# Minibinder variants against Cys-tRNA(Pro)/Cys-tRNA(Cys) deacylase

A leucine on a short helix, surrounded by acidic side chains, marked the binding site on Cys-tRNA(Pro)/Cys-tRNA(Cys) deacylase from the Terrabacteria group. An 86-residue minibinder met this surface with its second and third helices.

Target sequence: MDKTNVMRLLAAKNIKYIEKTYSEEISDGESIARCLNEDPDCVFKTLITENDKREHYVFCVPVNKELDLKKAAKEVGCKSIVMIKQKELLPLTGYIHGGCSPIGLKKQFPVFIDETAQLFDLIYVSGGRRGYQVGLNPDDLINLVSGKYADLEKN

Starting binder: GDAAADAEIDALIEQGRREFGALEALTEDPDLKELIRPAARIFKKRARELQASALPGEEQLRQARETFERHMRNLRRKRAERLAAQ

A model of the two together, with the target as the first chain:
Amino acid sequence: MDKTNVMRLLAAKNIKYIEKTYSEEISDGESIARCLNEDPDCVFKTLITENDKREHYVFCVPVNKELDLKKAAKEVGCKSIVMIKQKELLPLTGYIHGGCSPIGLKKQFPVFIDETAQLFDLIYVSGGRRGYQVGLNPDDLINLVSGKYADLEKN
Amino acid sequence: GDAAADAEIDALIEQGRREFGALEALTEDPDLKELIRPAARIFKKRARELQASALPGEEQLRQARETFERHMRNLRRKRAERLAAQ
């Protein structure tokens, strides 16, 4: 079983995690959750954004929800938040589309995790490569990435 | 699902309304107070999805109770942690 850099980071920090793998052909987060028999409310996608000054912020929300860009901007304290272009993902983060994790980012961007993560003993995020997930305690994730919980979901 | 399981899940949803409401009233920390409403909403949504599923009624009820208990346990733990930090 291959270990990703995300998994190696977690092991190095002695953070408990569950490793899961899935077919790289499945790209949709809800379909991945279904394939792995996971509650989609506890599977989180990682979204890289920028403000009006091209500063970058990371938001994690459940795969069955959308990031509310106005809530994100309010939380950050900026005029606007928009999604980065897909071509910018690899140079900014070191991750490709479908493999973006809040763990192990090339640069330290502020990380926000939807507050509903706190309702689960385990949440799942990308393992940093297509076909890989890691499941870990949300407070352990917050501490690892020096993140904050926030209300991020569209109503 | 079967009628008995549906009735028990309906009762659990009403119990959740009361207990999440009581916890919200007891909670002074504004961030934690804010989390209780989505906790209640997510539980109710899951309970209704279970009622509509093909799972046996006994399993529907077991999973609904597990969800309720997990949300309450995590909220109470966070509340206790916040009070201890004051």

All structures and binding outcomes described here were predicted by computation, not measured. Each mutant was made from, and compared with, the working design, meaning the best binder up to that point.

## The Gln118 edge of the target

K78G was predicted to bind more weakly than the starting design. On binder helix 3, Lys78 had lain against the target's Gln118, hydrogen-bonded to it and formed a salt bridge with Asp139. Glycine kept no lasting contact, and the binder settled into a different pose. Both the missing side chain and glycine's tendency to loosen helices may have contributed.

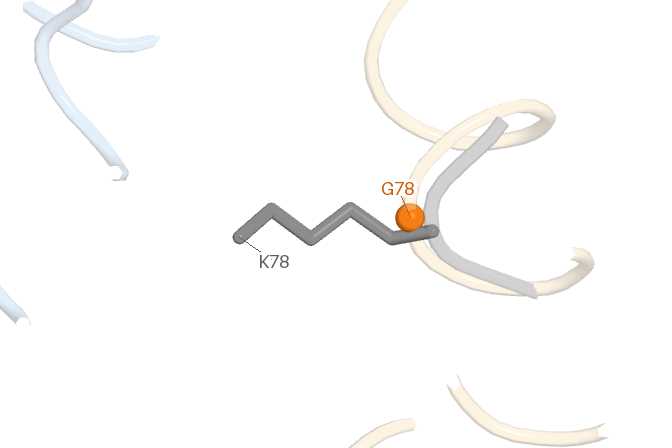
K78G, with the old binder laid onto the new pose, the old side chain gray and the new residue orange; target residues, blue in close-ups, are too distant to be drawn here. These views use one predicted model apiece and draw its polar contacts as dashes; the text follows the consensus of the predictions, so the two can differ.

## Helix 2, from target Asp41 to Glu115

I42H was expected to be a far weaker binder. Ile42 had rested against the target's Asp41 and Thr116. Histidine hydrogen-bonded to Asp41 and touched Phe120 instead of Thr116, while on binder helix 3, Asn74 and Leu75 lost their packing against target Leu119, and Arg77 lost its salt bridge to target Asp139. The polar ring seemed to unsettle the neighboring helix.

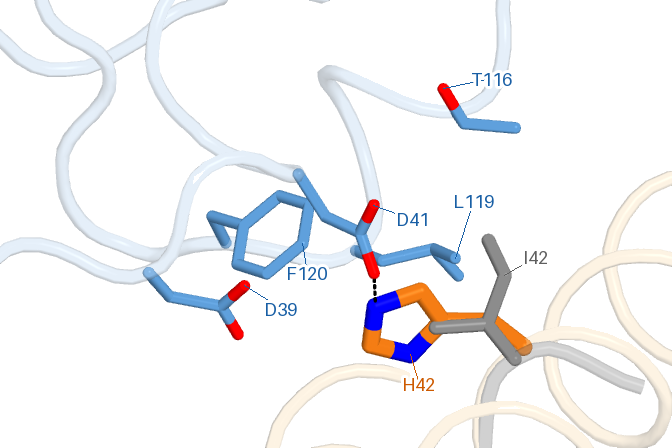
I42H with target residues Asp39, Asp41, Thr116, Leu119 and Phe120.

E34R was predicted to bind more tightly and became the working design. Glu34 had placed a negative charge close to the target's Glu115 and Asp151. Arginine formed a salt bridge with Glu115 and lay against Asp151, so the gain probably came from turning repulsion into attraction.

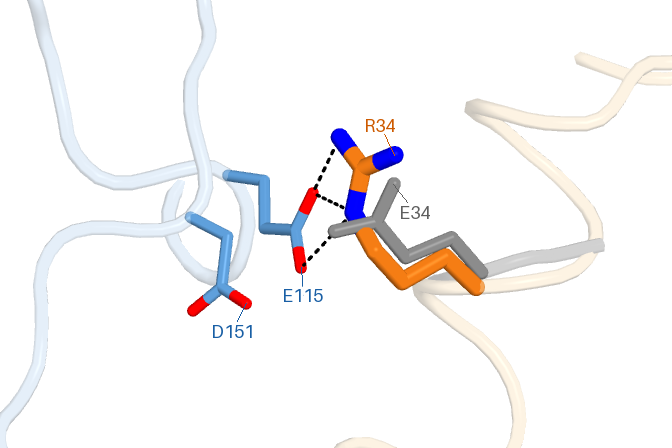
E34R with target residues Glu115 and Asp151.

## Either side of target Leu119

The N74Q mutant was predicted to bind worse. On helix 3, Asn74 had packed against the target's Leu119 and hydrogen-bonded both to its backbone and to Asp121. Glutamine, longer by one carbon, kept the packing and the Asp121 bond but lost the backbone bond, suggesting that reach mattered. Binder Lys45 also lost a salt bridge to target Asp41, and binder Arg70 its contact with Asp121.

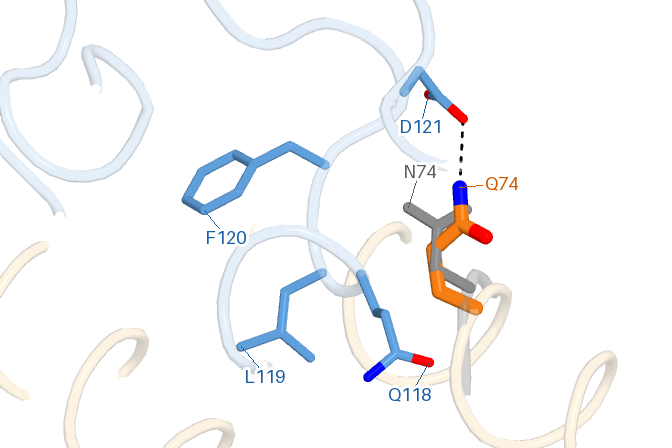
N74Q with target residues Gln118, Leu119, Phe120 and Asp121.

P38Y left predicted binding about the same and was not kept. Pro38, on helix 2, had only grazed the target's Thr116, whereas tyrosine settled against Thr116 and Leu119. Other shifts may have cancelled that benefit: binder Leu35 and Ile42 lost contact with target Glu115 and Thr116, respectively, and binder Asp31 came near the like-charged Glu115.

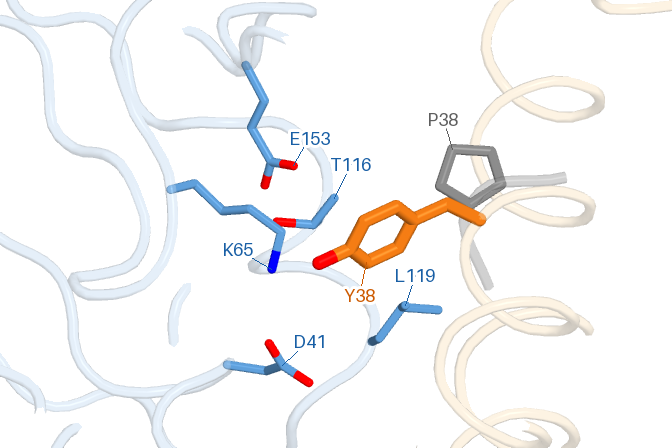
P38Y with target residues including Asp41, Thr116 and Leu119.

## The target's Phe120–Asp121 loop

With R73H, the design was predicted to bind far more weakly. Arg73 had reached from helix 3 to form a salt bridge with the target's Asp121. Histidine, shorter and mostly uncharged, held no stable contact, which plausibly explained much of the drop. Binder Arg70 also came away from target Phe120, and binder Lys78 lost its hydrogen bond to target Gln118.

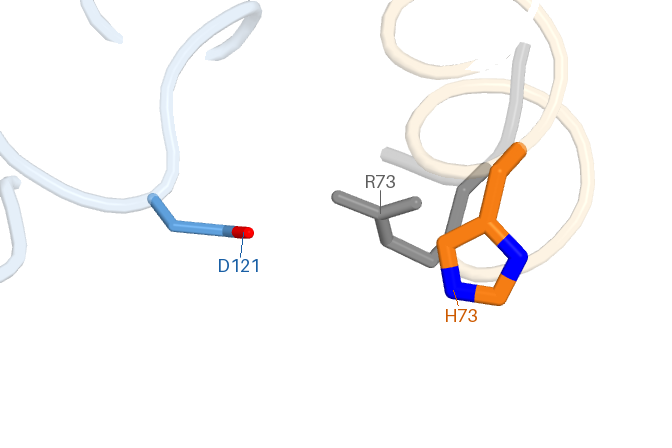
R73H with target residue Asp121.

R70Q was expected to be a stronger binder and was carried forward alongside E34R. Both side chains at this helix 3 position lay against the target's Phe120 and Asp121, and glutamine added a hydrogen bond to the Asp121 backbone. This mutant alone could not separate the value of that bond from the effect of removing a bulky, charged arginine.

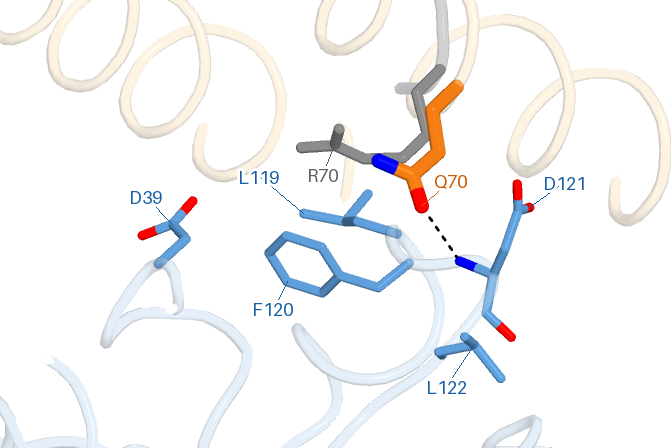
R70Q with target residues Asp39, Leu119, Phe120, Asp121 and Leu122.

## The target's Glu115–Asp151 patch

P38K was predicted to bind better and joined the working design. Where proline had only brushed the target's Thr116 and Leu119, lysine packed against Thr116 and formed salt bridges with Glu115 and Asp151. Elsewhere, binder Arg34 gained packing against Asp151, binder Arg46 paired with target Asp39, and binder Glu49 no longer sat near that same acid. Since tyrosine had also replaced the proline without benefit, positive charge was a likelier cause than a more regular helix.

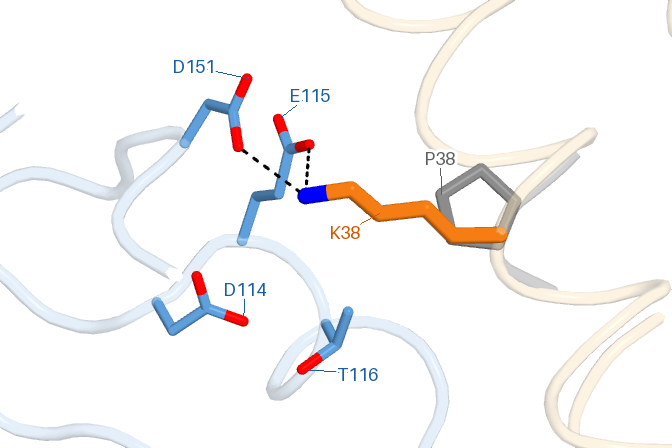
P38K with target residues Asp114, Glu115, Thr116 and Asp151.

## The rim at target Asp139 and Asp39

K78M was predicted to bind about equally well, and lysine stayed. Methionine gave up the hydrogen bond to the target's Gln118 and the salt bridge to Asp139, but still lay along Gln118. Set beside the glycine result, this suggested that a long side chain mattered more here than its charged tip.

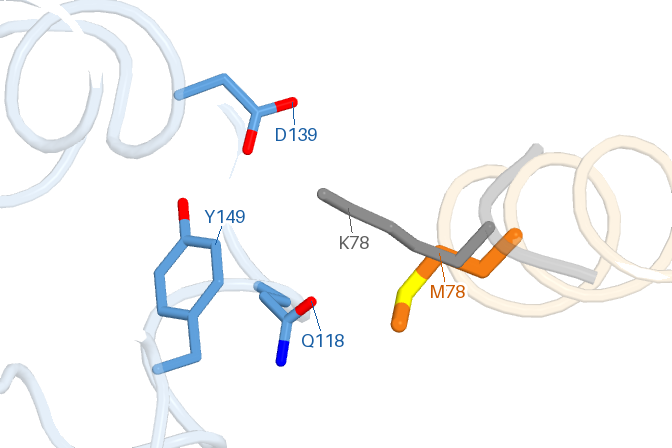
K78M with target residues Gln118, Asp139 and Tyr149.

R46H made no clear difference to predicted binding and was not adopted. On helix 2, histidine remained against the target's Asp39 but lacked arginine's salt bridge to it. That bridge was perhaps worth little, as is common for ion pairs open to water.

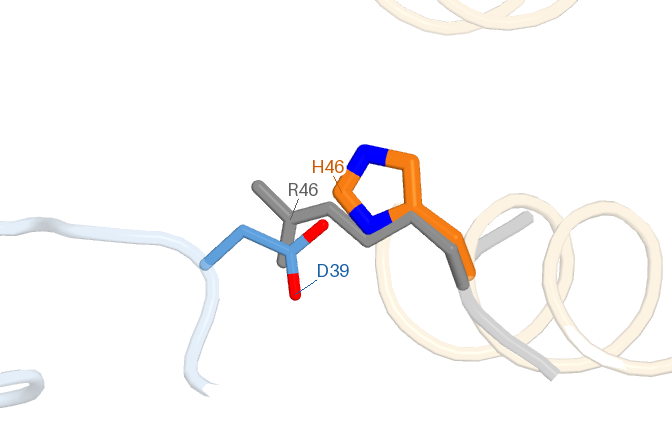
R46H with target residue Asp39.

## Helix 3 along target Gln118 to Asp121

Q70M was expected to bind about as tightly as the working design, which kept glutamine. Methionine preserved the packing against the target's Phe120 and Asp121 without the backbone hydrogen bond. The earlier gain at this position therefore probably owed more to replacing arginine with a smaller, neutral side chain than to that bond.

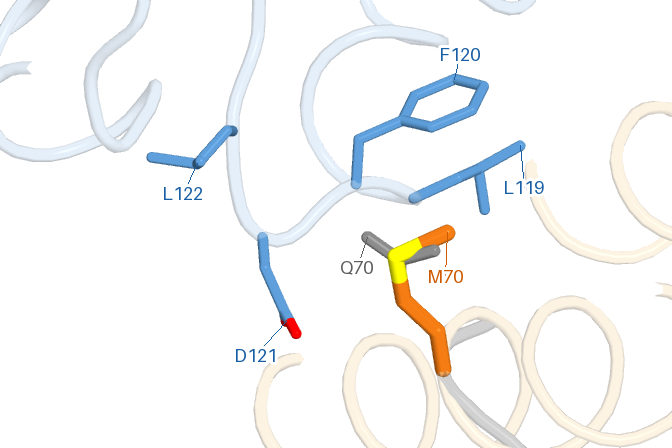
Q70M with target residues Leu119, Phe120, Asp121 and Leu122.

For H71F, predicted binding was essentially unchanged, and histidine was retained. Both rings covered the target's Leu119 and Phe120, although only histidine hydrogen-bonded to the Leu119 backbone. Binder Lys38 gained packing against target Glu115, while binder Leu35 lost it at target Thr116. Ring packing appeared to be this position's main contribution.

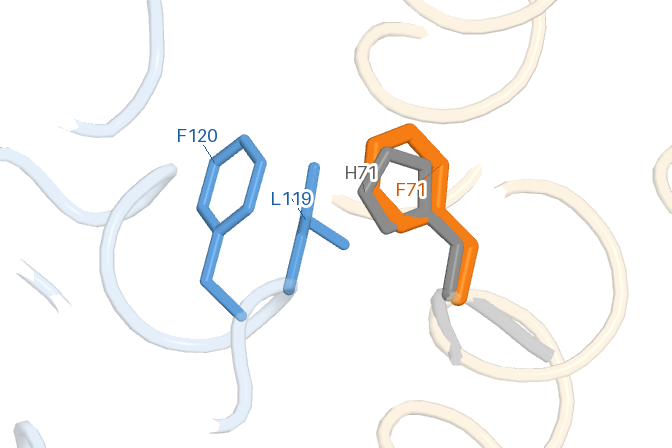
H71F with target residues Leu119 and Phe120.

R73K was predicted to bind neither better nor worse, so arginine remained. Lysine maintained the salt bridge with the target's Asp121. Together with the histidine mutant, this pointed to a need for a positive charge on a long side chain.

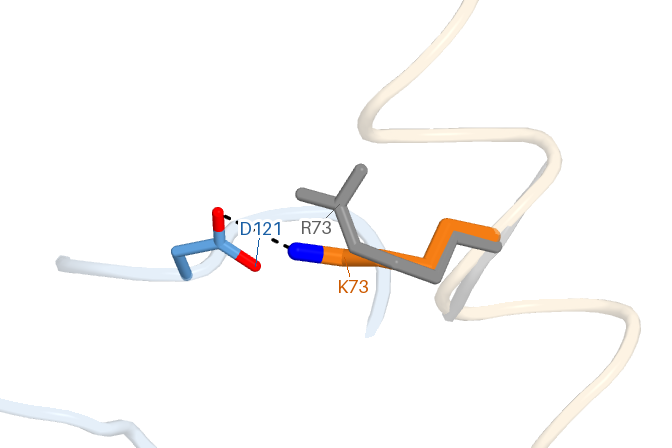
R73K with target residue Asp121.

L75R was predicted to bind far worse. Leu75 had made a nonpolar contact with the target's Leu119. Arginine still touched Leu119 and added a hydrogen bond to the target's Gln118 backbone. However, binder His71 lost its bond to the Leu119 backbone and its contact with target Phe120, binder Lys78 lost its bond to Gln118, and binder Glu49 approached target Asp39. A long, charged group probably fitted poorly at this hydrophobic center and displaced its neighbors.

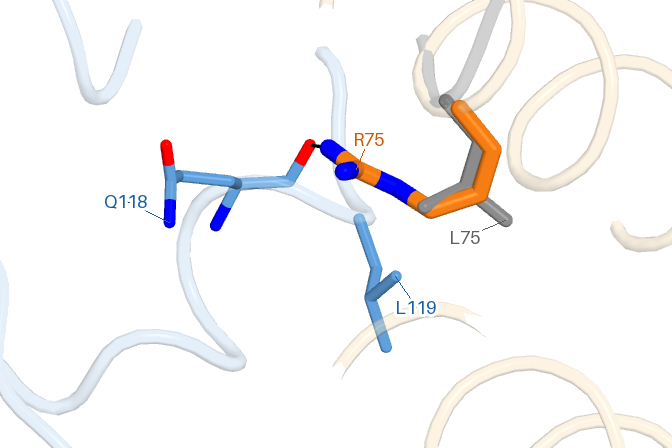
L75R with target residues Gln118 and Leu119.

K78R was expected to be a binder of similar strength and was not carried forward. Arginine kept lysine's packing against the target's Gln118 and its salt bridge with Asp139, losing only the hydrogen bond to Gln118. As with methionine, a long side chain against Gln118 seemed sufficient.

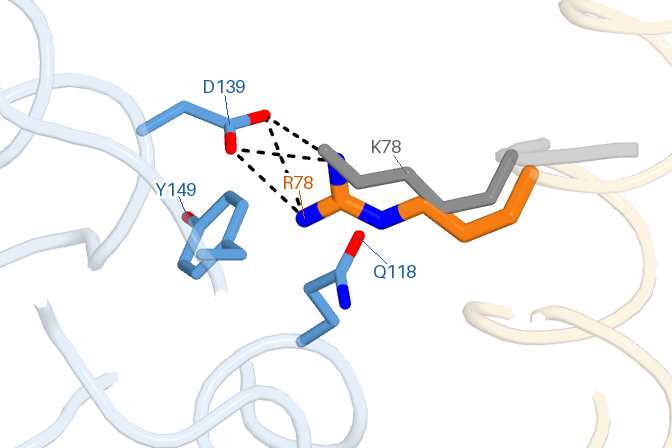
K78R with target residues Gln118, Asp139 and Tyr149.

## The whole interface

The best design overall was E34R/P38K/R70Q. It was predicted to bind far more tightly than the starting design, and its interface was modelled with confidence.

Final binder: GDAAADAEIDALIEQGRREFGALEALTEDPDLKRLIRKAARIFKKRARELQASALPGEEQLRQARETFEQHMRNLRRKRAERLAAQ

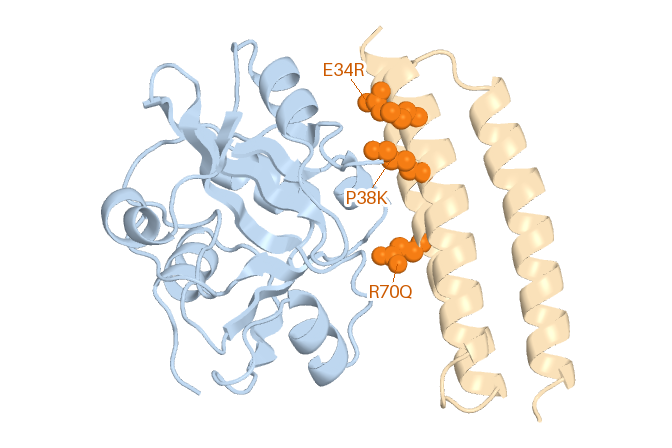
The final complex, with the target pale blue, the binder pale orange and the E34R/P38K/R70Q side chains as orange spheres.

The predictions favored close packing around the target's Leu119, with positive charges facing the surrounding acids. Binder Leu35, Ala39, His71, Asn74 and Leu75 enclosed that leucine, although positions 35 and 39 were never varied. Isoleucine was preferred at binder position 42, leucine at 75 and the short amide of asparagine at 74, while either histidine or phenylalanine served at 71.

Long, positive side chains were favored at binder positions 34 and 38, facing target Glu115 and Asp151, and at 73, facing target Asp121. Position 70 did best with neutral glutamine or methionine, 78 accepted a long side chain with or without charge, and 46 tolerated losing its salt bridge. The predictions argued against an acid at 34, histidine at 42 or 73, a longer amide at 74, arginine at 75 and glycine at 78. A new hydrogen bond did not appear to compensate for disturbing the contacts around the target's Leu119.